User: A tryptophan lying near an arginine marks this binding site on a reverse transcriptase zinc-binding domain-containing protein from Brassicaceae.

The target sequence is MLNWNVVVDYSCVLCRQPLESRGHLFFTCLYSAEIWTALTCKLLTHKFTTYWDSIIKLLTDRSLGLERLFLTRYTFQLTLHSIWKERNGRRHGEMHASSAQQIRVLDKPFRNRVSSIGEQGDKRYDACMQVWFGSR

The starting minibinder is MKTLEELEKESAEKLLKEAKELKKEAEKFDDEIIDELYDRAIKLIKQVIKDLSDDDKFVERMSLLVEALDILYEAEERANQ

Folding the sequences together gives this model.
């Protein structure tokens, strides 16, 4: 009869550095930082940060303006979901997606969300798409 | 150094307090739509606080907070018209 040896591995399944934590995952982990940076550094410019407390403050920073604040909030939601799903998938033996693959696929749900707002006649749709494309 | 969980709790509790203060200040407008927007936002933030101990709901909680922030923004925009 085979005995299972349970090894408790606290390392991050995304970047393999020792000790995963939520503070590591969002967004000092090299994997998650690459995704967040690629999606938001040109959007946020001088306000770009990978530190959670600073990001949370950005979610209420009206100086970003309507379009950039909406884009920051939605990108934050998408990125959290994508990273959390990938991390849980890897812990359960699922296939890995690279950070580059995640960056490529996250654009589509974003476009769909902004398109849905535009179908409701909200003028923010046109401006958000222009800001998004211009910050890519 | 505070953990991410401690930061989440502090942020949610601060937002709840601010939303309640904004609702009270907005009563002067006598506008049922503004009152309803604040009530919706407060309900979402209370749900986040209720679920803080459930690690599996972390991403769901963050989505609720973002929705609440969007609603608070809309309420303030309406109040400033």
């Amino acid at each position: 009869m085979l005995n299972w040896n349970v090894v408790v591995d606290y390392s991050c399944v995304l970047c393999r550095q020792p000790l995963e934590s939520r503070g590591h995952l969002f967004f000092t982990c090299l994997y998650s930082a690459e995704i967040w940076t690629a999606l938001t550094c040109k959007l946020l410019t001088h306000k770009f940060t990978t530190y959670w407390d600073s990001i949370i403050k950005l979610l209420t920073d009206r100086s970003l303006g309507l379009e950039r604040l909406f884009l920051t909030r939605y990108t934050f939601q998408l990125t959290l979901h994508s990273i959390w799903k990938e991390r849980n998938g890897r812990r359960h033996g699922e296939m890995h997606a690279s950070s580059a693959q995640q960056i490529r696929v996250l654009d589509k749900p974003f476009r769909n969300r902004v398109s849905s707002i535009g179908e409701q006649g909200d003028k923010r749709y046109d401006a958000c798409m222009q800001v998004w494309f211009g910050s890519r | 150094m505070k953990t991410l969980e401690e930061l989440e709790k502090e942020s949610a509790e601060k937002l709840l307090k601010e939303a309640k203060e904004l609702k009270k200040e907005a009563e002067k407008f006598d506008d049922e739509i503004i009152d309803e927007l604040y009530d919706r936002a407060i309900k979402l933030i209370k749900q986040v606080i209720k679920d803080l101990s459930d690690d599996d709901k972390f991403v769901e909680r963050m989505s609720l907070l973002v929705e609440a922030l969007d609603i608070l923004y809309e309420a303030e925009e309406r109040a400033n018209q």

Reply: Every structure and binding effect discussed here is computed, not measured. Each trial edits the binder and is compared with the parent, the best design so far.

User: Would you expect L4Q to destabilise the complex?

Reply: No, it is predicted to stabilise it. In the binder's first helix, Gln4 keeps leucine's packing against target Arg22, Gly23 and Trp52. Its amide adds a hydrogen bond to the Gly23 backbone, which may explain the gain. The edit carries forward.

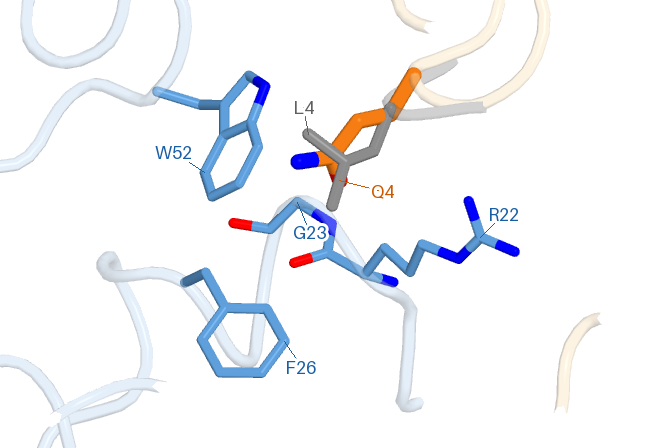
L4Q beside target Arg22, Gly23 and Trp52, with the old side chain gray, the new orange and target residues blue. These views use one predicted model apiece and draw its polar contacts as dashes; the text goes by what most predictions agree on, which may be fewer bonds.

User: How does F58D with V59I change binding?

Reply: It sharply erodes predicted binding, leaving no reliable pose. In the parent's third helix, Phe58 rests against target Arg22, Phe26 and Trp52, and Val59 against Leu80, His81 and Trp84. Burying a charge here seems costly, though either edit could be responsible.

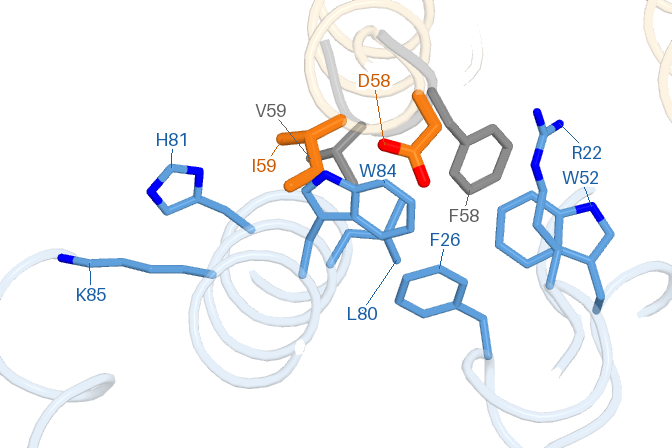
F58D and V59I overlaid on the parent's pose, near target Phe26, Trp52 and Trp84.

User: Rate D70N with L72I: helps, hurts or neutral?

Reply: It helps, by prediction. Binder position 70 trades a salt bridge with target Arg73 for a hydrogen bond, while 72 makes no lasting contact either way. Binder Tyr73 gains a hydrogen bond to target Arg62 as binder Glu77 loses its salt bridge there. Neither edit can claim sole credit, and both are kept.

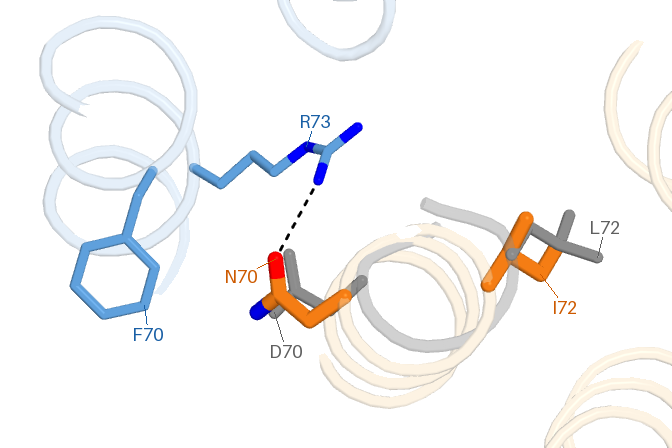
D70N and L72I, with target Phe70 and Arg73.

User: Does F58E lose or gain affinity?

Reply: It loses a great deal of predicted affinity, and no dependable pose emerges. This edit stands alone, suggesting that a carboxylate cannot replace the ring against target Phe26 and Trp52, even with Arg22 nearby.

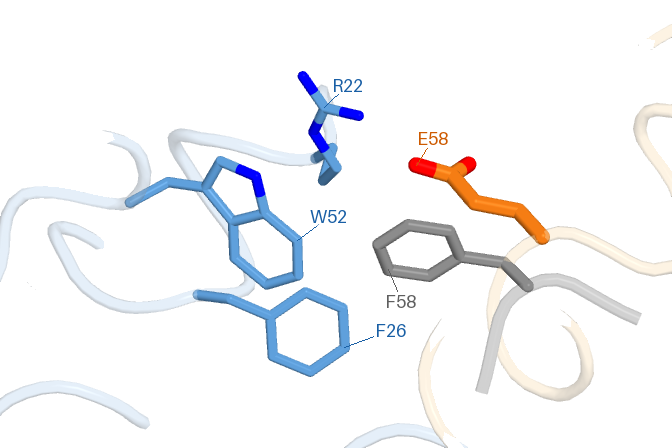
F58E beside target Arg22, Phe26 and Trp52.

User: Does Q4L with N70L make the binder less effective?

Reply: Yes, far less in the prediction, with no convincing pose. Leucine side chains cannot supply the parent's hydrogen bonds to target Gly23 and Arg73. The starting design tolerates Leu4, so suspicion leans toward N70L, though it is not isolated.

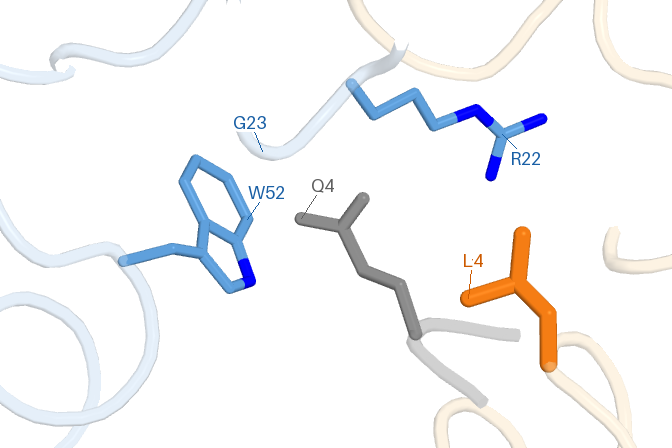
Q4L overlaid on the parent's pose, near target Arg22, Gly23 and Trp52.

User: Summarise the binding consequence of Y73F.

Reply: Predicted binding is essentially unaltered, so the parent stays. Binder Tyr73 hydrogen-bonds to target Arg62 and lies against it, Leu66, Leu69 and Arg73. Phenylalanine retains only the packing with Arg62 and Leu69, so the hydroxyl appears dispensable.

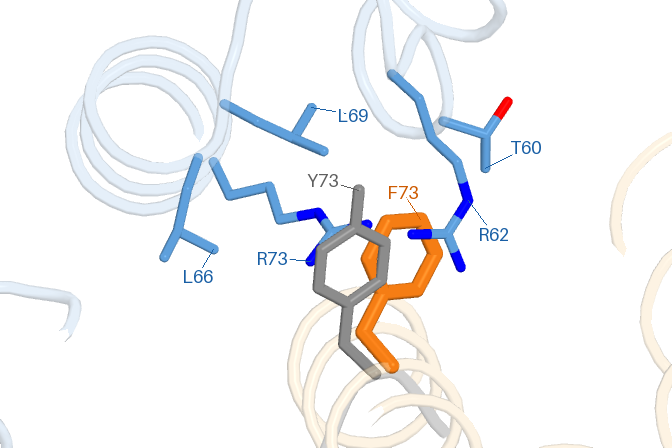
Y73F among target Arg62, Leu66, Leu69 and Arg73.

User: Would V59F with L69Y destabilise the complex?

Reply: Yes, severely, according to the prediction. Binder Phe59 keeps target Leu80 and His81 but loses Trp84. Binder Tyr69 retains leucine's packing with target Leu59, Thr60 and Arg73, adding a backbone hydrogen bond to Arg73. Binder Leu7 gains contacts, while binder Tyr73 loses its hydrogen bond. The bulkier rings may disturb the fit.

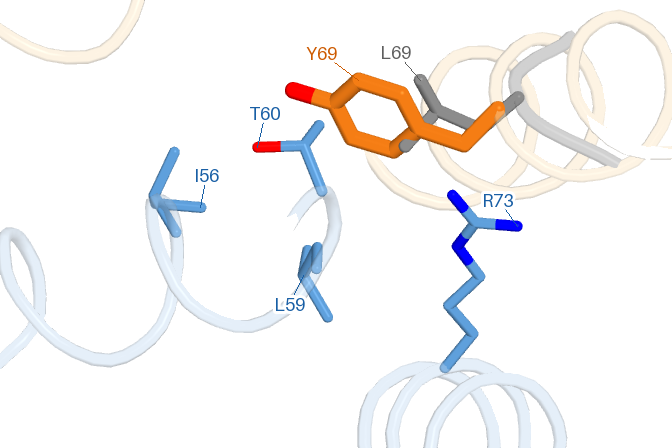
L69Y near target Leu59, Thr60 and Arg73.

User: How does E5N with L69I change binding?

Reply: It erodes predicted binding. Binder Asn5 hydrogen-bonds to target Arg22, which glutamate only grazes. However, binder Ile69 loses target Leu59, and binder Tyr73 loses its bond to target Arg62 and its packing with Leu66. Isoleucine's branching may fit less well, though the edits are not separated.

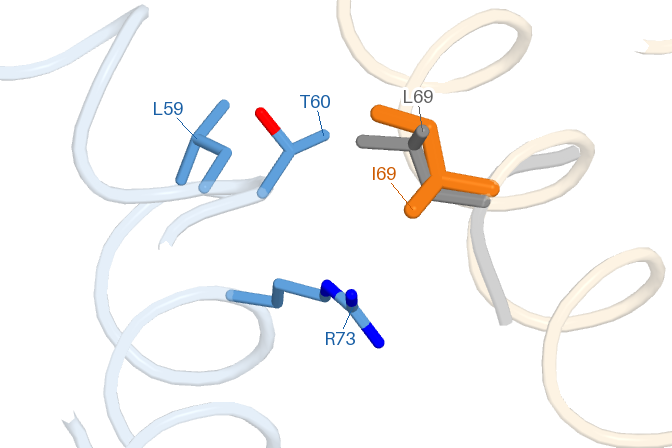
L69I near target Leu59, Thr60 and Arg73.

User: Does D55W help, hurt or neither?

Reply: It is predicted to be about neutral and is not kept. This binder loop residue exchanges a salt bridge with target Arg22 for packing against Arg22, Leu25 and Trp84, plus a hydrogen bond to Glu20. Elsewhere, salt bridges appear while binder Gln4 and Tyr73 lose hydrogen bonds, so gains and losses may cancel.

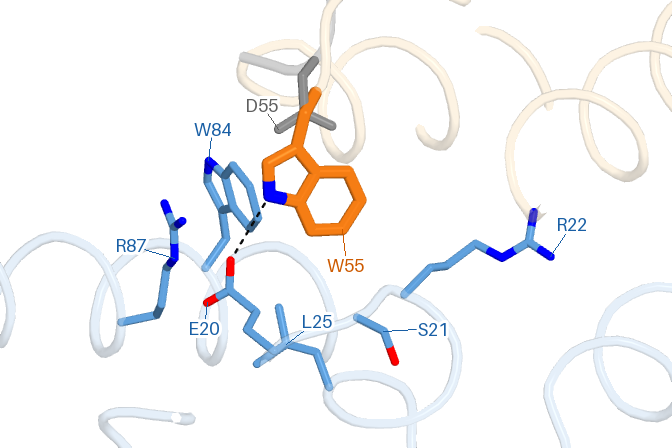
D55W beside target Glu20, Arg22, Leu25 and Trp84.

User: Does V59D with M62V lose or gain affinity?

Reply: Predicted affinity falls steeply, and the pose becomes unreliable. The parent's Val59 meets target Leu80, His81 and Trp84, while its Met62 reaches Trp52 and Leu80. Adding a charge and shortening a side chain could each spoil this largely nonpolar contact.

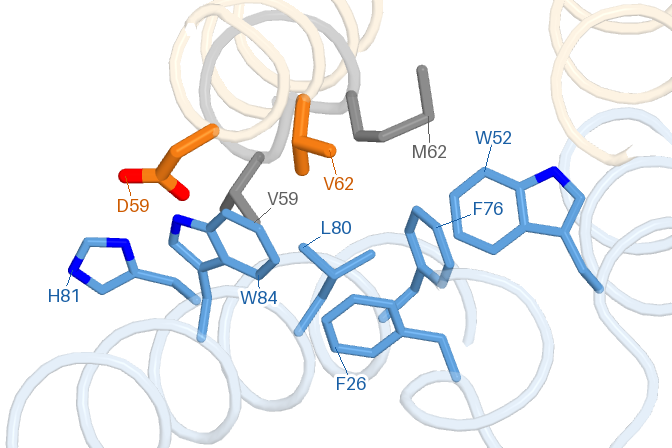
V59D and M62V near target Trp52, Leu80, His81 and Trp84.

User: Does Y73D make the binder less effective?

Reply: No, it is predicted to be more effective. Binder Asp73 gives up tyrosine's packing and hydrogen bond for salt bridges with target Arg62 and Arg73. A negative charge plausibly suits the space between two arginines better than a ring. This becomes the parent.

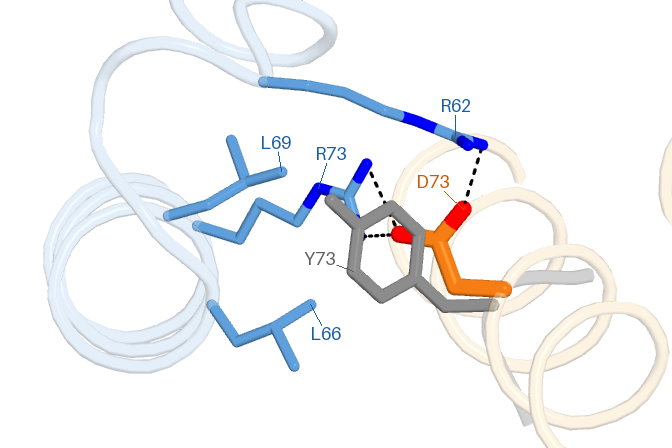
Y73D beside target Arg62 and Arg73.

User: What is the binding consequence of S63N?

Reply: Predicted binding is reduced. Binder Ser63 makes a backbone hydrogen bond with target Gln77, whereas asparagine hardly reaches that residue. The larger side chain may hinder close approach.

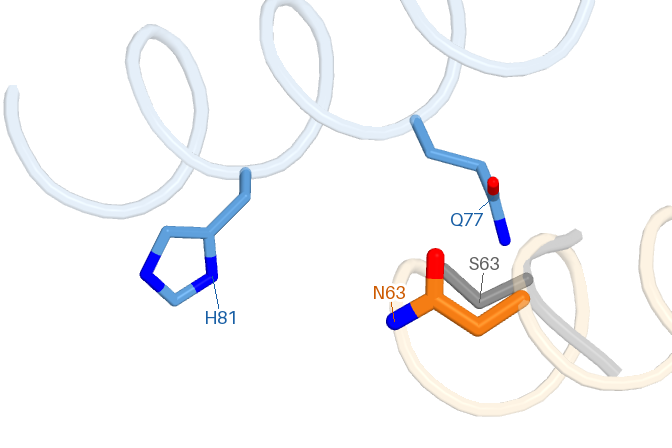
S63N near target Gln77 and His81.

User: Would S11D with V48I destabilise the complex?

Reply: No, the complex is predicted to be more stable, and both edits are kept. These positions, in the binder's first and second helices, have no persistent target contact before or after. Binder Gln4 even stops packing against target Arg22, so the contacts do not explain the gain.

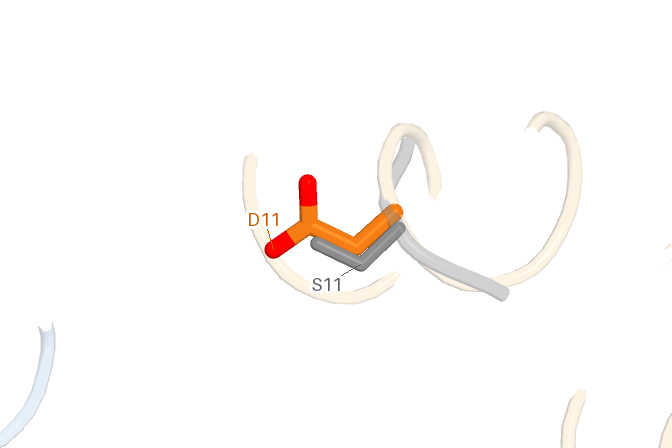
S11D, with no target residue close enough to draw.

User: How does D73N change binding?

Reply: It greatly weakens predicted binding. Both salt bridges vanish, and binder Asn73 only brushes target Arg62, Leu69 and Arg73. Asparagine is about aspartate's size, which points to charge as the difference. Tyrosine and phenylalanine presumably compensate through packing, while asparagine offers neither advantage.

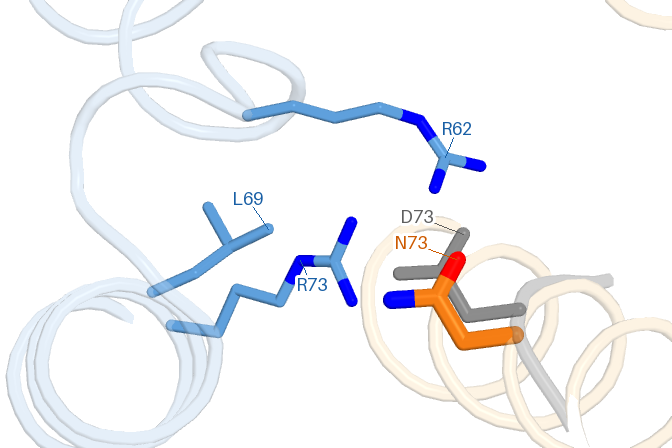
D73N near target Arg62, Leu69 and Arg73.

User: Rate F58I with L69W: helps, hurts or neutral?

Reply: It hurts, by prediction. Binder Ile58 keeps target Arg22 and picks up Trp84, but loses Phe26 and Trp52. Binder Trp69 touches target Leu59 and Thr60 just as leucine does. The lost aromatic packing is a plausible cause, though tryptophan's bulk could contribute.

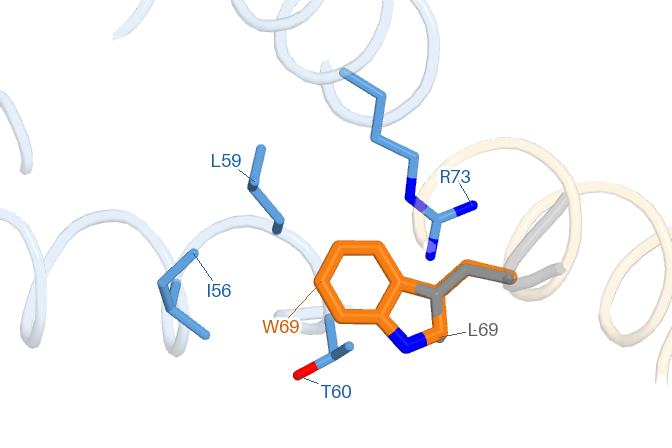
L69W near target Ile56, Leu59 and Thr60.

User: Does E5L with E77M lose or gain affinity?

Reply: Neither, as predicted affinity barely moves, and the parent stays. Binder position 5 loses a marginal contact with target Arg22. Binder position 77 swaps a salt bridge with target Arg124 for packing against Leu66, perhaps an even trade.

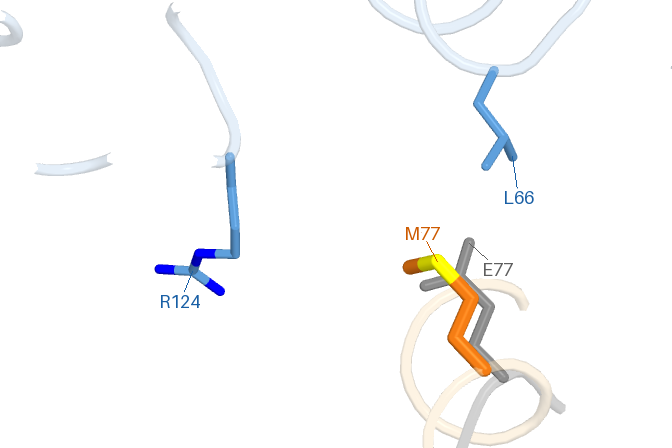
E77M near target Leu66 and Arg124.

User: Does F58Y with S63R make the binder less effective?

Reply: Yes, predicted binding is far weaker, and the binder docks differently. Its residue 58 leaves target Arg22, Phe26 and Trp52 for Leu59, Arg73 and Gln77, hydrogen-bonding to Gln77 and the Arg73 backbone. Its residue 63 goes from skimming target Gln77 to skimming Arg22, Trp52 and Ile56. Either the added hydroxyl or the long, positive arginine might disfavor the parent's pose.

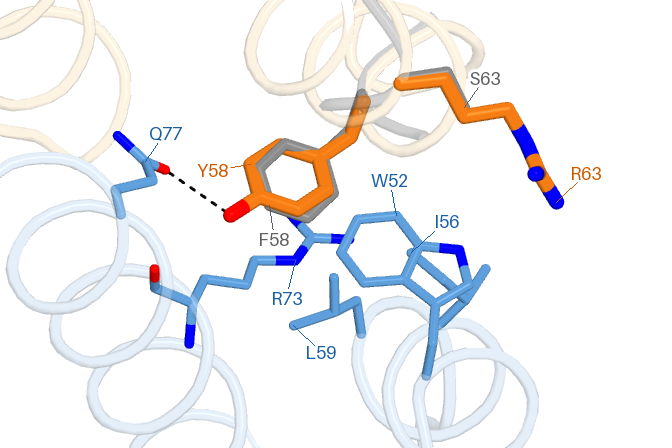
F58Y and S63R with the parent overlaid on the variant's pose, near target Leu59, Arg73 and Gln77.

User: Which design is best overall?

Reply: The one carrying L4Q, S11D, V48I, D70N, L72I and Y73D. It is predicted to bind far better than the start, with a confidently modelled interface.

Its sequence is MKTQEELEKEDAEKLLKEAKELKKEAEKFDDEIIDELYDRAIKLIKQIIKDLSDDDKFVERMSLLVEALNIIDEAEERANQ

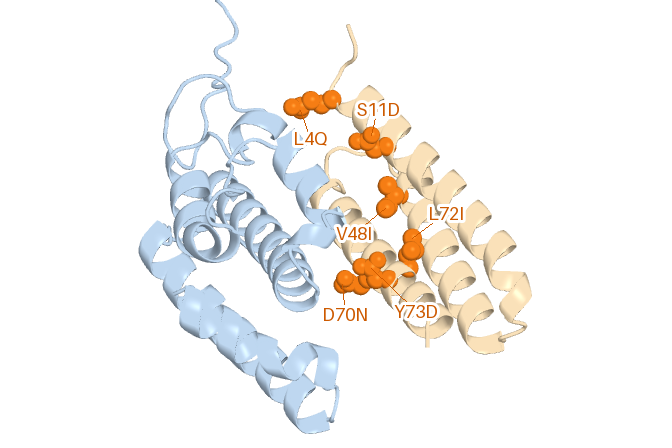
The final complex, with the target pale blue, the binder pale orange and side chains that differ from the start as orange spheres.

User: What does this target want from a binder?

Reply: The predictions favor a nonpolar face on the binder's third helix. Phe58 covers target Phe26 and Trp52, compact Val59 meets Leu80, His81 and Trp84, and Met62 reaches Trp52, Phe76 and Leu80. Binder Val66 and Leu69 extend that face toward target Gln77, Leu59 and Thr60.

Around it, they favor partners for the target's arginines. The best supported is binder Asp73, bridging Arg62 and Arg73. Binder Glu8 and Asp55 pair with Arg22, Glu76 with Arg62 and Glu77 with Arg124, though 55 and 77 appear replaceable. Amides suit binder positions 4 and 70, and small serine suits 63.

They disfavor acids at binder position 58 and asparagine at 63 or 73. Replacing binder Val59, Met62 or Leu69 also looks risky, although that evidence comes only from paired edits.